# Side-chain swaps in a nanobody against an SRPBCC domain protein

The target was an SRPBCC domain-containing protein from Bacteroidota, possibly one domain of a longer chain. Its site comprised a helical surface and a neighbouring patch of strand and loop bearing acidic and aromatic side chains.

Target sequence: MLFEFLSTPSGLSEWFCDDVNIRNGIYTFIWDGQLQQARLLKTIDDHLVRFQWVDKTDGSYFEFRIQRDDLTNDISLIVTDFADTASERESSKLLWQSQVEKLMHIIGSIF

Starting nanobody (VHH, 113 residues): DVQLVESGGGLVQPGGSLRLSCAASESIIRNNDMAWYRQGPGEQRELVAVITLLGTPYYADSVKGRFTISRDNAKNMVYLLMSNLRPEDTAVYYCNRVRGSPWGQGTQVTVSS

Predicted complex (target, then binder):
């Protein structure tokens, strides 16, 4: 359930982007008609999806990782992202806080 | 099309206050987390504050405790109340949905003695 929201066009377009198309391992995300492409680097079903923006050449990536608490059945989403400057790191942190809250609200409203 | 109009900027002394306003379309407000960004001279645009659809605010460390973001979905407005302004807060301030494009013209805030 959560993994599909991190990995599929229908899932990602609910929270992350306006639309997304996948071709040859390249995800073309769309916001307000503007395209940004990411290469899929790694997937582990129900656990992890890792992307690299195609315009980044420094080995950076962004990643969604799912953790489950066996005792409480709580689900946690861990986002890893990289930024070149302290200002970019702060902006990225705020962006992800907002985006993850939206995702978790959508997941909660379905169940 | 995105309909964003920022206002409320001006010249203030250090320690002063300003309230910025953003008129946004109903479709933008109803479906998005909203944010204020700023861009200083020669700098990249940076995210300053976010207000989620649920009303949860998030702030950059540099403005936390001094700035307050809010939204009024009934009036299609987003606000940024800035207190205890410092010279380093000088920038053009922009409103947009998170990850949104294109940008409005922004509103200039200048903090100088």
């Amino acid at each position: 359930m959560l993994f599909e929201f991190l990995s599929t066009p229908s899932g990602l377009s609910e929270w992350f982007c306006d639309d997304v198309n996948i071709r040859n391992g390249i995800y073309t995300f769309i916001w307000d008609g503007q395209l940004q492409q990411a290469r899929l680097l790694k997937t582990i079903d129900d656990h992890l999806v890792r992307f690299q923006w195609v315009d980044k050449t420094d080995g950076s990536y962004f990643e969604f990782r799912i953790q489950r608490d066996d005792l409480t059945n709580d689900i946690s989403l861990i986002v890893t992202d990289f930024a070149d400057t302290a200002s970019e790191r702060e902006s990225s942190k705020l962006l992800w806080q907002s985006q993850v809250e939206k995702l978790m609200h959508i997941i909660g409203s379905i169940f | 099309d995105v309909q964003l109009v920022e206002s409320g900027g001006g010249l203030v002394q250090p320690g002063g206050s300003l309230r910025l306003s953003c008129a946004a379309s109903e479709s933008i407000i109803r479906n998005n987390d909203m944010a204020w960004y700023r861009q200083g001279p020669g700098e990249q645009r940076e995210l300053v504050a976010v207000i989620t659809l649920l009303g949860t605010p998030y702030y950059a460390d540099s403005v936390k405790g001094r700035f307050t973001i809010s939204r009024d979905n009934a009036k299609n407005m987003v606000y940024l109340l800035m207190s205890n302004l410092r010279p380093e807060d000088t920038a053009v301030y922009y409103c947009n949905r998170v990850r949104g494009s294109p940008w409005g013209q922004g509103t200039q805030v200048t903090v100088s003695s």

Nothing here was measured: all structures and effects on binding were predicted. Residues are numbered sequentially along each chain, not by an antibody scheme. Every swap was made in the binder, and each mutant was built on the running best and compared with it, beginning with the starting design.

## G100->Y

In this model, G100->Y appeared to leave the binder worse at binding the target. The CDR3 glycine had only grazed target D32, whereas tyrosine lay against target W31. However, binder R97 lost its salt bridge to D32, and binder S101 lost its backbone hydrogen bond to the same residue. The new aromatic contact apparently did not repay those losses.

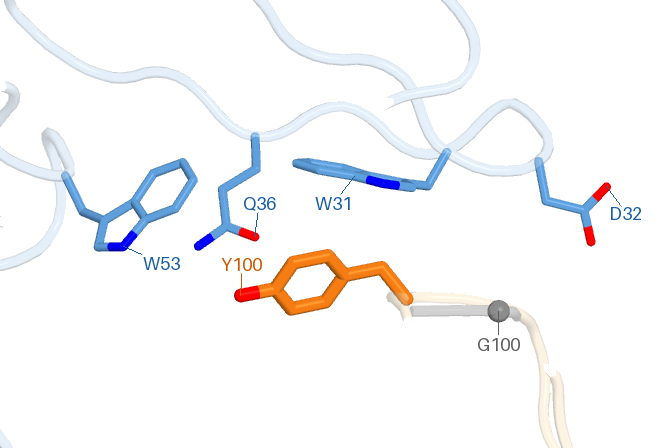
G100->Y near target W31 and D32, with the old side chain gray, the new one orange and target residues blue. Only one of the repeated predictions is pictured each time, with dashes for its possible hydrogen bonds; the text counts only contacts that most of the models share.

## G100->A

G100->A weakened predicted affinity for the target. Where glycine had brushed target D32, alanine could not be assessed, because the mutant had no reliable pose. Since both a small and a large replacement fared worse, the loop may have needed the backbone freedom of glycine.

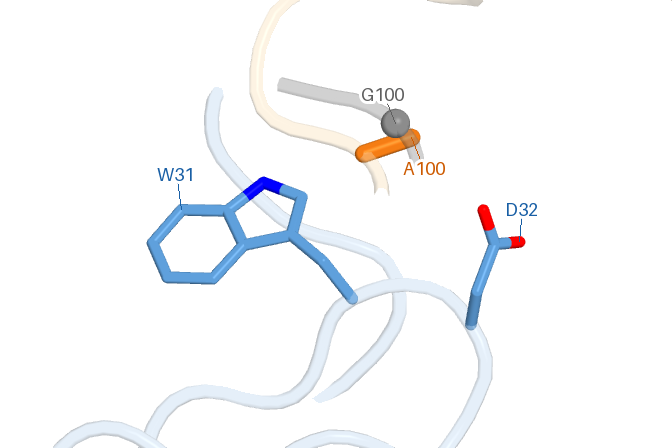
G100->A beside target W31 and D32.

## Y58->N

Y58->N appeared highly detrimental to predicted binding. This CDR2 tyrosine had rested on target Q97 and hydrogen-bonded to target E101. The asparagine mutant could not be placed with confidence. Asparagine can also form hydrogen bonds, but it was probably too short to serve both partners.

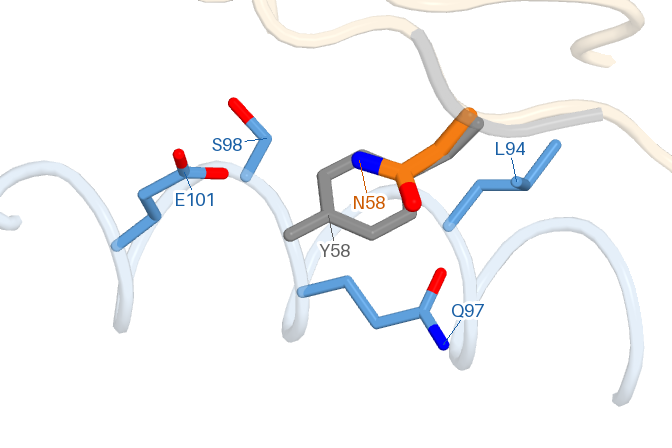
Y58->N with target L94, Q97, S98 and E101.

## D33->T

With D33->T, the modelled binder appeared much worse at binding the target. The CDR1 aspartate had formed a hydrogen bond with target S98, and the mutant yielded no trustworthy complex. Threonine removes the negative charge and branches close to the backbone, and either difference might have mattered.

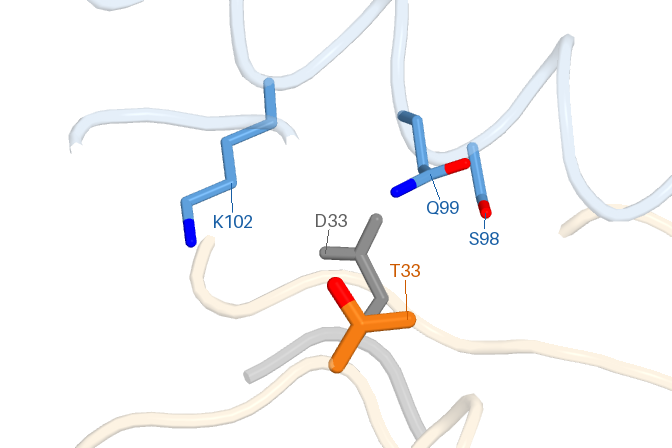
D33->T near target S98, Q99 and K102.

## R97->Y

R97->Y sharply weakened predicted affinity. In CDR3, the arginine had made salt bridges to both D18 and D32 of the target. No dependable pose emerged with tyrosine, which is large and can donate a hydrogen bond but has no positive charge to offer an acidic pair.

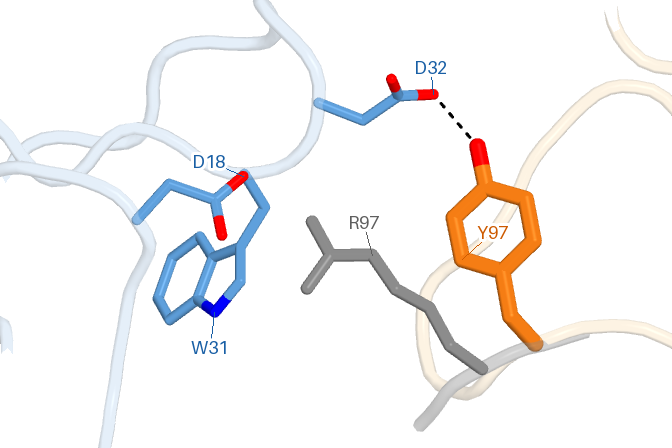
R97->Y with target D18, W31 and D32.

## R97->H

In the prediction, R97->H appeared severely detrimental to binding. The complex was again too uncertain to show contacts. Histidine is shorter than arginine and mostly uncharged at neutral pH, so it was probably a poor partner for target D18 and D32.

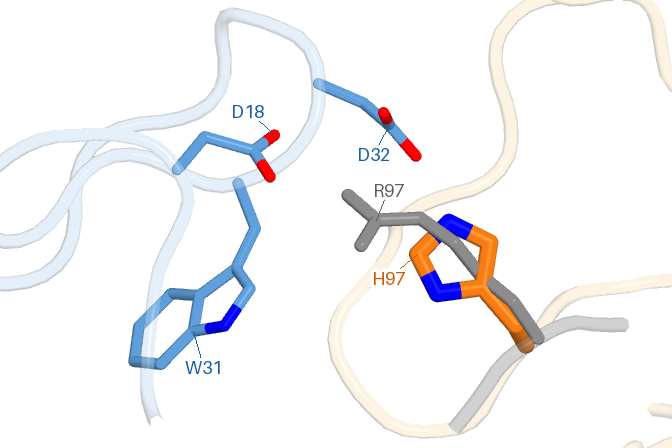
R97->H next to target D18, W31 and D32.

## R97->S

The model suggested that R97->S left the binder far worse at binding the target, and it gave no convincing pose. Serine offered neither the charge nor the reach behind the original salt bridges. Aromatic and small polar replacements had now fared similarly, which pointed to the loss of the long cation more than to crowding.

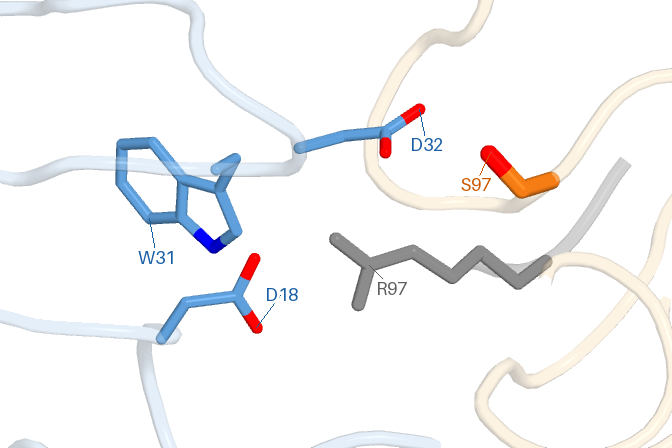
R97->S alongside target D18, W31 and D32.

## D33->T/R97->H

D33->T/R97->H greatly weakened predicted affinity. The pair replaced both the CDR1 partner of target S98 and the CDR3 partner of target D18 and D32, and the binder's position was left uncertain. Each swap had been costly alone, and neither showed any sign of compensating for the other. The starting design remained the running best.

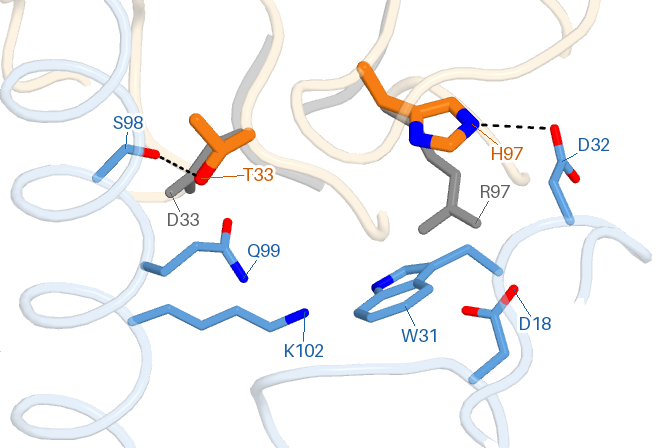
D33->T/R97->H with target D18, W31, D32, S98, Q99 and K102.

## P102->K

P102->K appeared strongly beneficial to predicted binding. The CDR3 proline had scarcely met target D32. Lysine packed against that residue and hydrogen-bonded to it through the backbone, while binder R99 gained contact with target W96.

Proline lacks a backbone NH and restricts the chain, so replacing it plausibly let the loop engage D32 more closely. The positive charge may also have suited the acidic patch, although no new salt bridge appeared. This mutant became the running best.

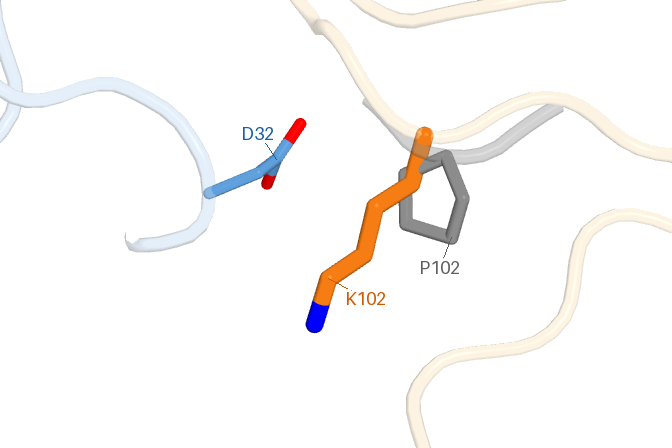
P102->K beside target D32.

## Y58->R

In this model, Y58->R appeared to leave the binder about as good at binding the target as before. Arginine kept the tyrosine's packing on target Q97 and replaced its hydrogen bond to target E101 with a salt bridge, but binder L54 lost contact with E101. Unlike asparagine, arginine seemed long enough to fill the role. The swap was not kept at this step.

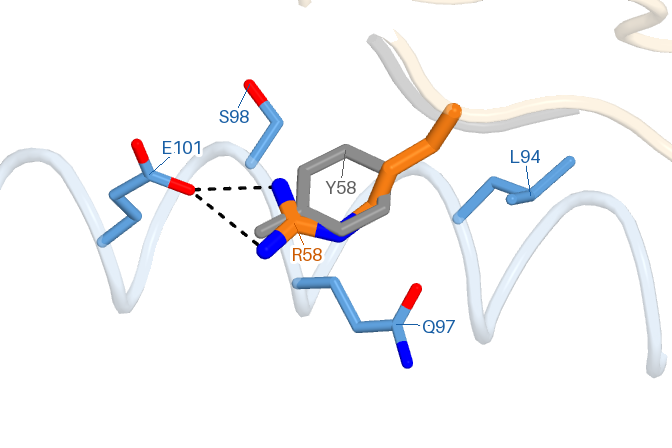
Y58->R with target L94, Q97, S98 and E101.

## P57->L

P57->L improved predicted affinity. Neither proline nor leucine made a persistent target contact from this CDR2 position, although binder V98 gained packing on target S98. Removing proline may have let the loop settle differently, but the contacts did not establish a cause. The running best now carried P57->L/P102->K.

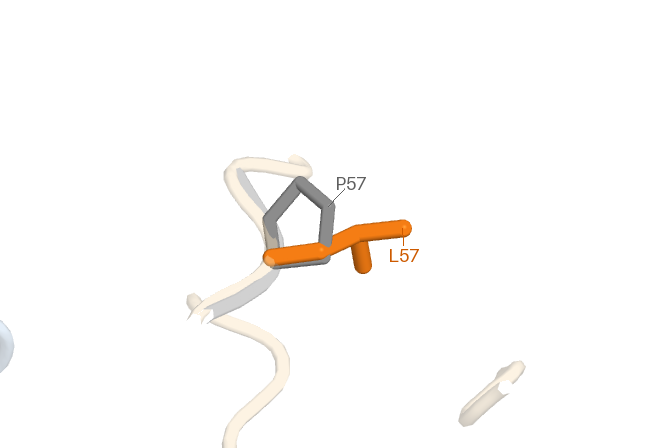
P57->L, with no target residue close enough to be drawn.

## T56->Q

T56->Q appeared very detrimental to modelled binding. The CDR2 threonine had hydrogen-bonded to target E101, whereas glutamine found no lasting partner on the target. A short hydroxyl side chain apparently sat at the proper distance from the carboxylate, and a longer, more flexible amide could not stand in for it.

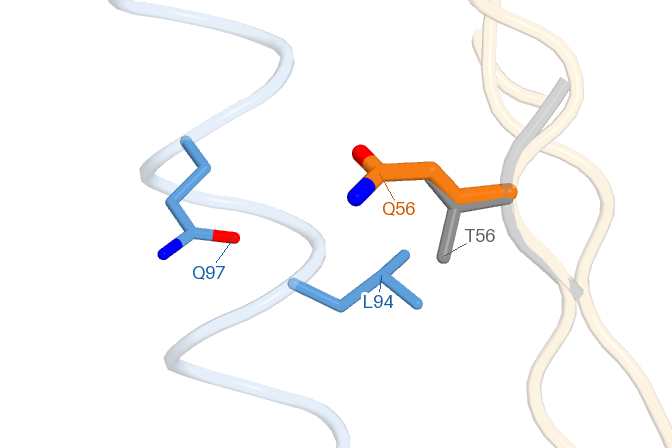
T56->Q near target L94 and Q97, with the old binder laid onto the new pose.

## T52->N

As modelled, T52->N left the binder much worse at binding the target. Asparagine preserved this CDR2 position's hydrogen bond to target E101 but lost the threonine's packing against it. Binder Y58 gained contact with target S98, while binder V98 lost it and framework A60 came away from target E90. The compact, branched shape of threonine may therefore have helped seat the wider interface.

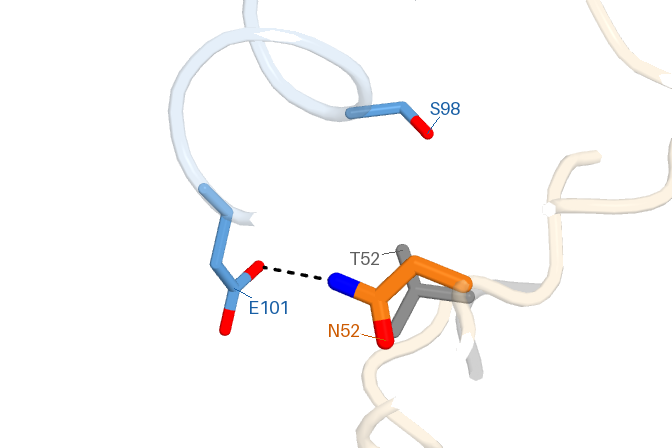
T52->N with target S98 and E101.

## R97->K/V98->P

R97->K/V98->P weakened predicted affinity. Lysine kept the salt bridge to target D32 but not the one to D18. Next to it in CDR3, valine had packed on target S98 and Q99, whereas proline only skimmed target L95 and S98. Binder D33 also lost its hydrogen bond to target S98, though binder Y58 gained packing there.

Arginine's broad guanidinium group seemed better able to span two aspartates, and proline may have distorted the loop. Because the swaps came together, their costs could not be separated.

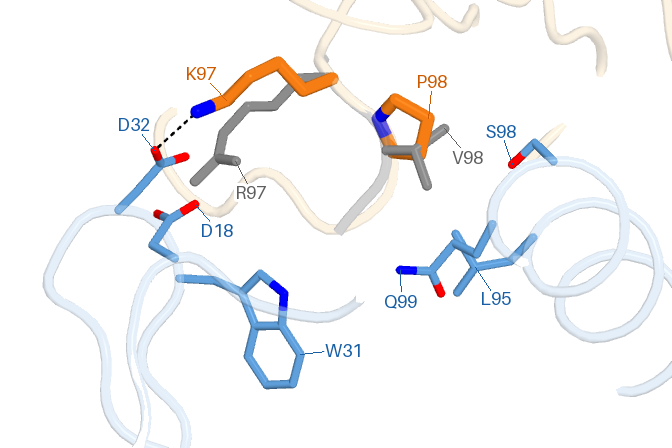
R97->K/V98->P with target D18, W31, D32, L95, S98 and Q99.

## R99->V/K102->H

R99->V/K102->H appeared detrimental to predicted binding. Binder R99, in CDR3, had packed against target F16, W31, L95 and Q99 and hydrogen-bonded to Q99. Valine retained only the packing on W31 and Q99. At binder position 102, histidine kept both the backbone hydrogen bond and the packing on target D32. The lost contacts pointed toward the shorter valine, but neither swap was tested alone.

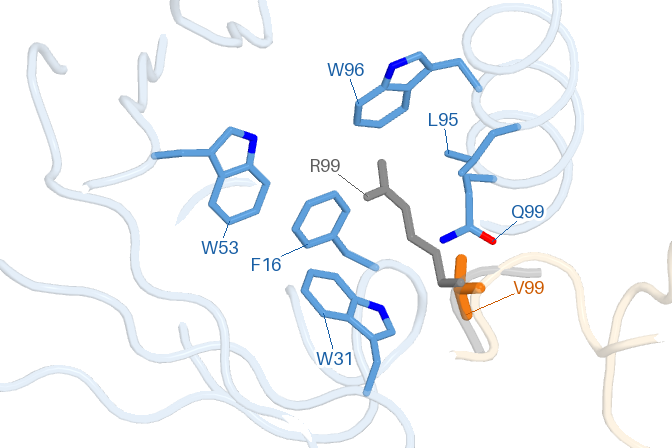
The R99->V swap among target F16, W31, W53, L95, W96 and Q99.

## R99->E

In this model, R99->E appeared to leave the binder far worse at binding the target, with no credible pose. Arginine can lay its long chain and flat cationic tip against aromatic rings such as target F16 and W31. Glutamate, like valine, is shorter, and it also brought negative charge to a loop facing target D18 and D32. Both features probably counted against it.

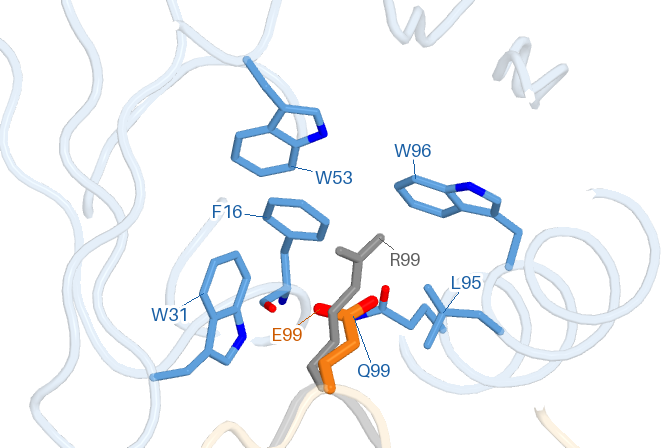
R99->E near target F16, W31, L95 and Q99, with the mutant laid onto the earlier design's pose.

## Y58->R/V98->L

Y58->R/V98->L improved predicted affinity. In CDR2, arginine again packed on target Q97 and formed a salt bridge with target E101, this time adding a hydrogen bond to target S98. In CDR3, leucine exchanged valine's contacts with target S98 and Q99 for packing on target L95, a natural hydrophobic match. Binder D33 lost its hydrogen bond to S98, so that bond was apparently dispensable here.

Y58->R alone had made little difference, but that was before P57->L, and V98->L was never tested alone. The gain could therefore be assigned only to the pair, which was kept.

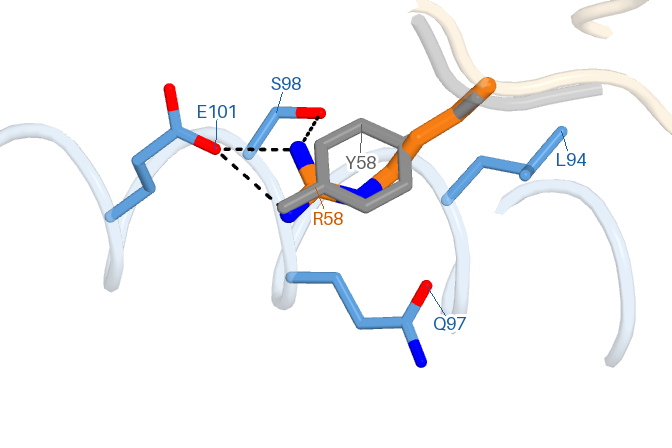
The Y58->R swap with target L94, Q97, S98 and E101.

## The design with P57->L/Y58->R/V98->L/P102->K

This last mutant was the best overall. It was predicted to bind far better than the starting design, and its interface was modelled with confidence.

Final sequence: DVQLVESGGGLVQPGGSLRLSCAASESIIRNNDMAWYRQGPGEQRELVAVITLLGTLRYADSVKGRFTISRDNAKNMVYLLMSNLRPEDTAVYYCNRLRGSKWGQGTQVTVSS

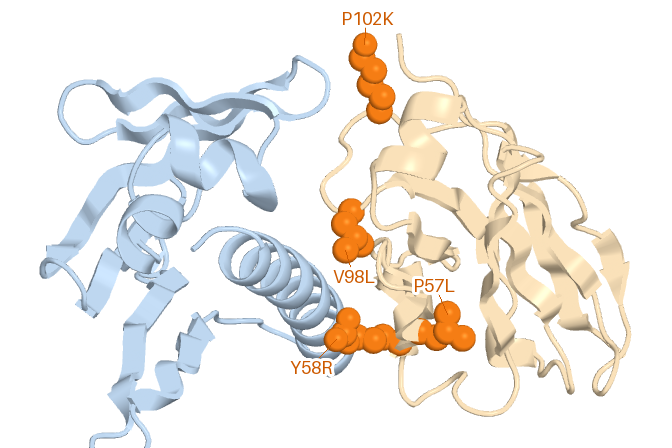
The final complex, with the target pale blue, the binder pale orange and side chains that differ from the start shown as orange spheres.

## What the predictions favored

At the target's acidic pair, D18 and D32, the predictions favored arginine at binder position 97, supported by backbone hydrogen bonds to D32 from binder positions 101 and 102. Lysine at 102 was much preferred to proline, and glycine was preferred at 100. The target's hydrophobic patch around F16, W31 and L95 suited a long arginine at binder position 99, with leucine at 98 resting on L95 in the best design.

On the helical surface, target E101 was the focus of CDR2. It favored threonines at binder positions 52 and 56 and a long hydrogen-bond donor, tyrosine or arginine, at 58. Leucine beat proline at 57 without direct contact. Framework residues E46, L47, A60 and D61 met the target between S87 and L95, but were never varied.

The predictions argued against neutral replacements for binder R97, an acid at binder position 99, threonine in place of binder D33, and amides at the tested CDR2 contacts. Across the site, they favored side chains that matched their partners in reach and shape as well as in charge.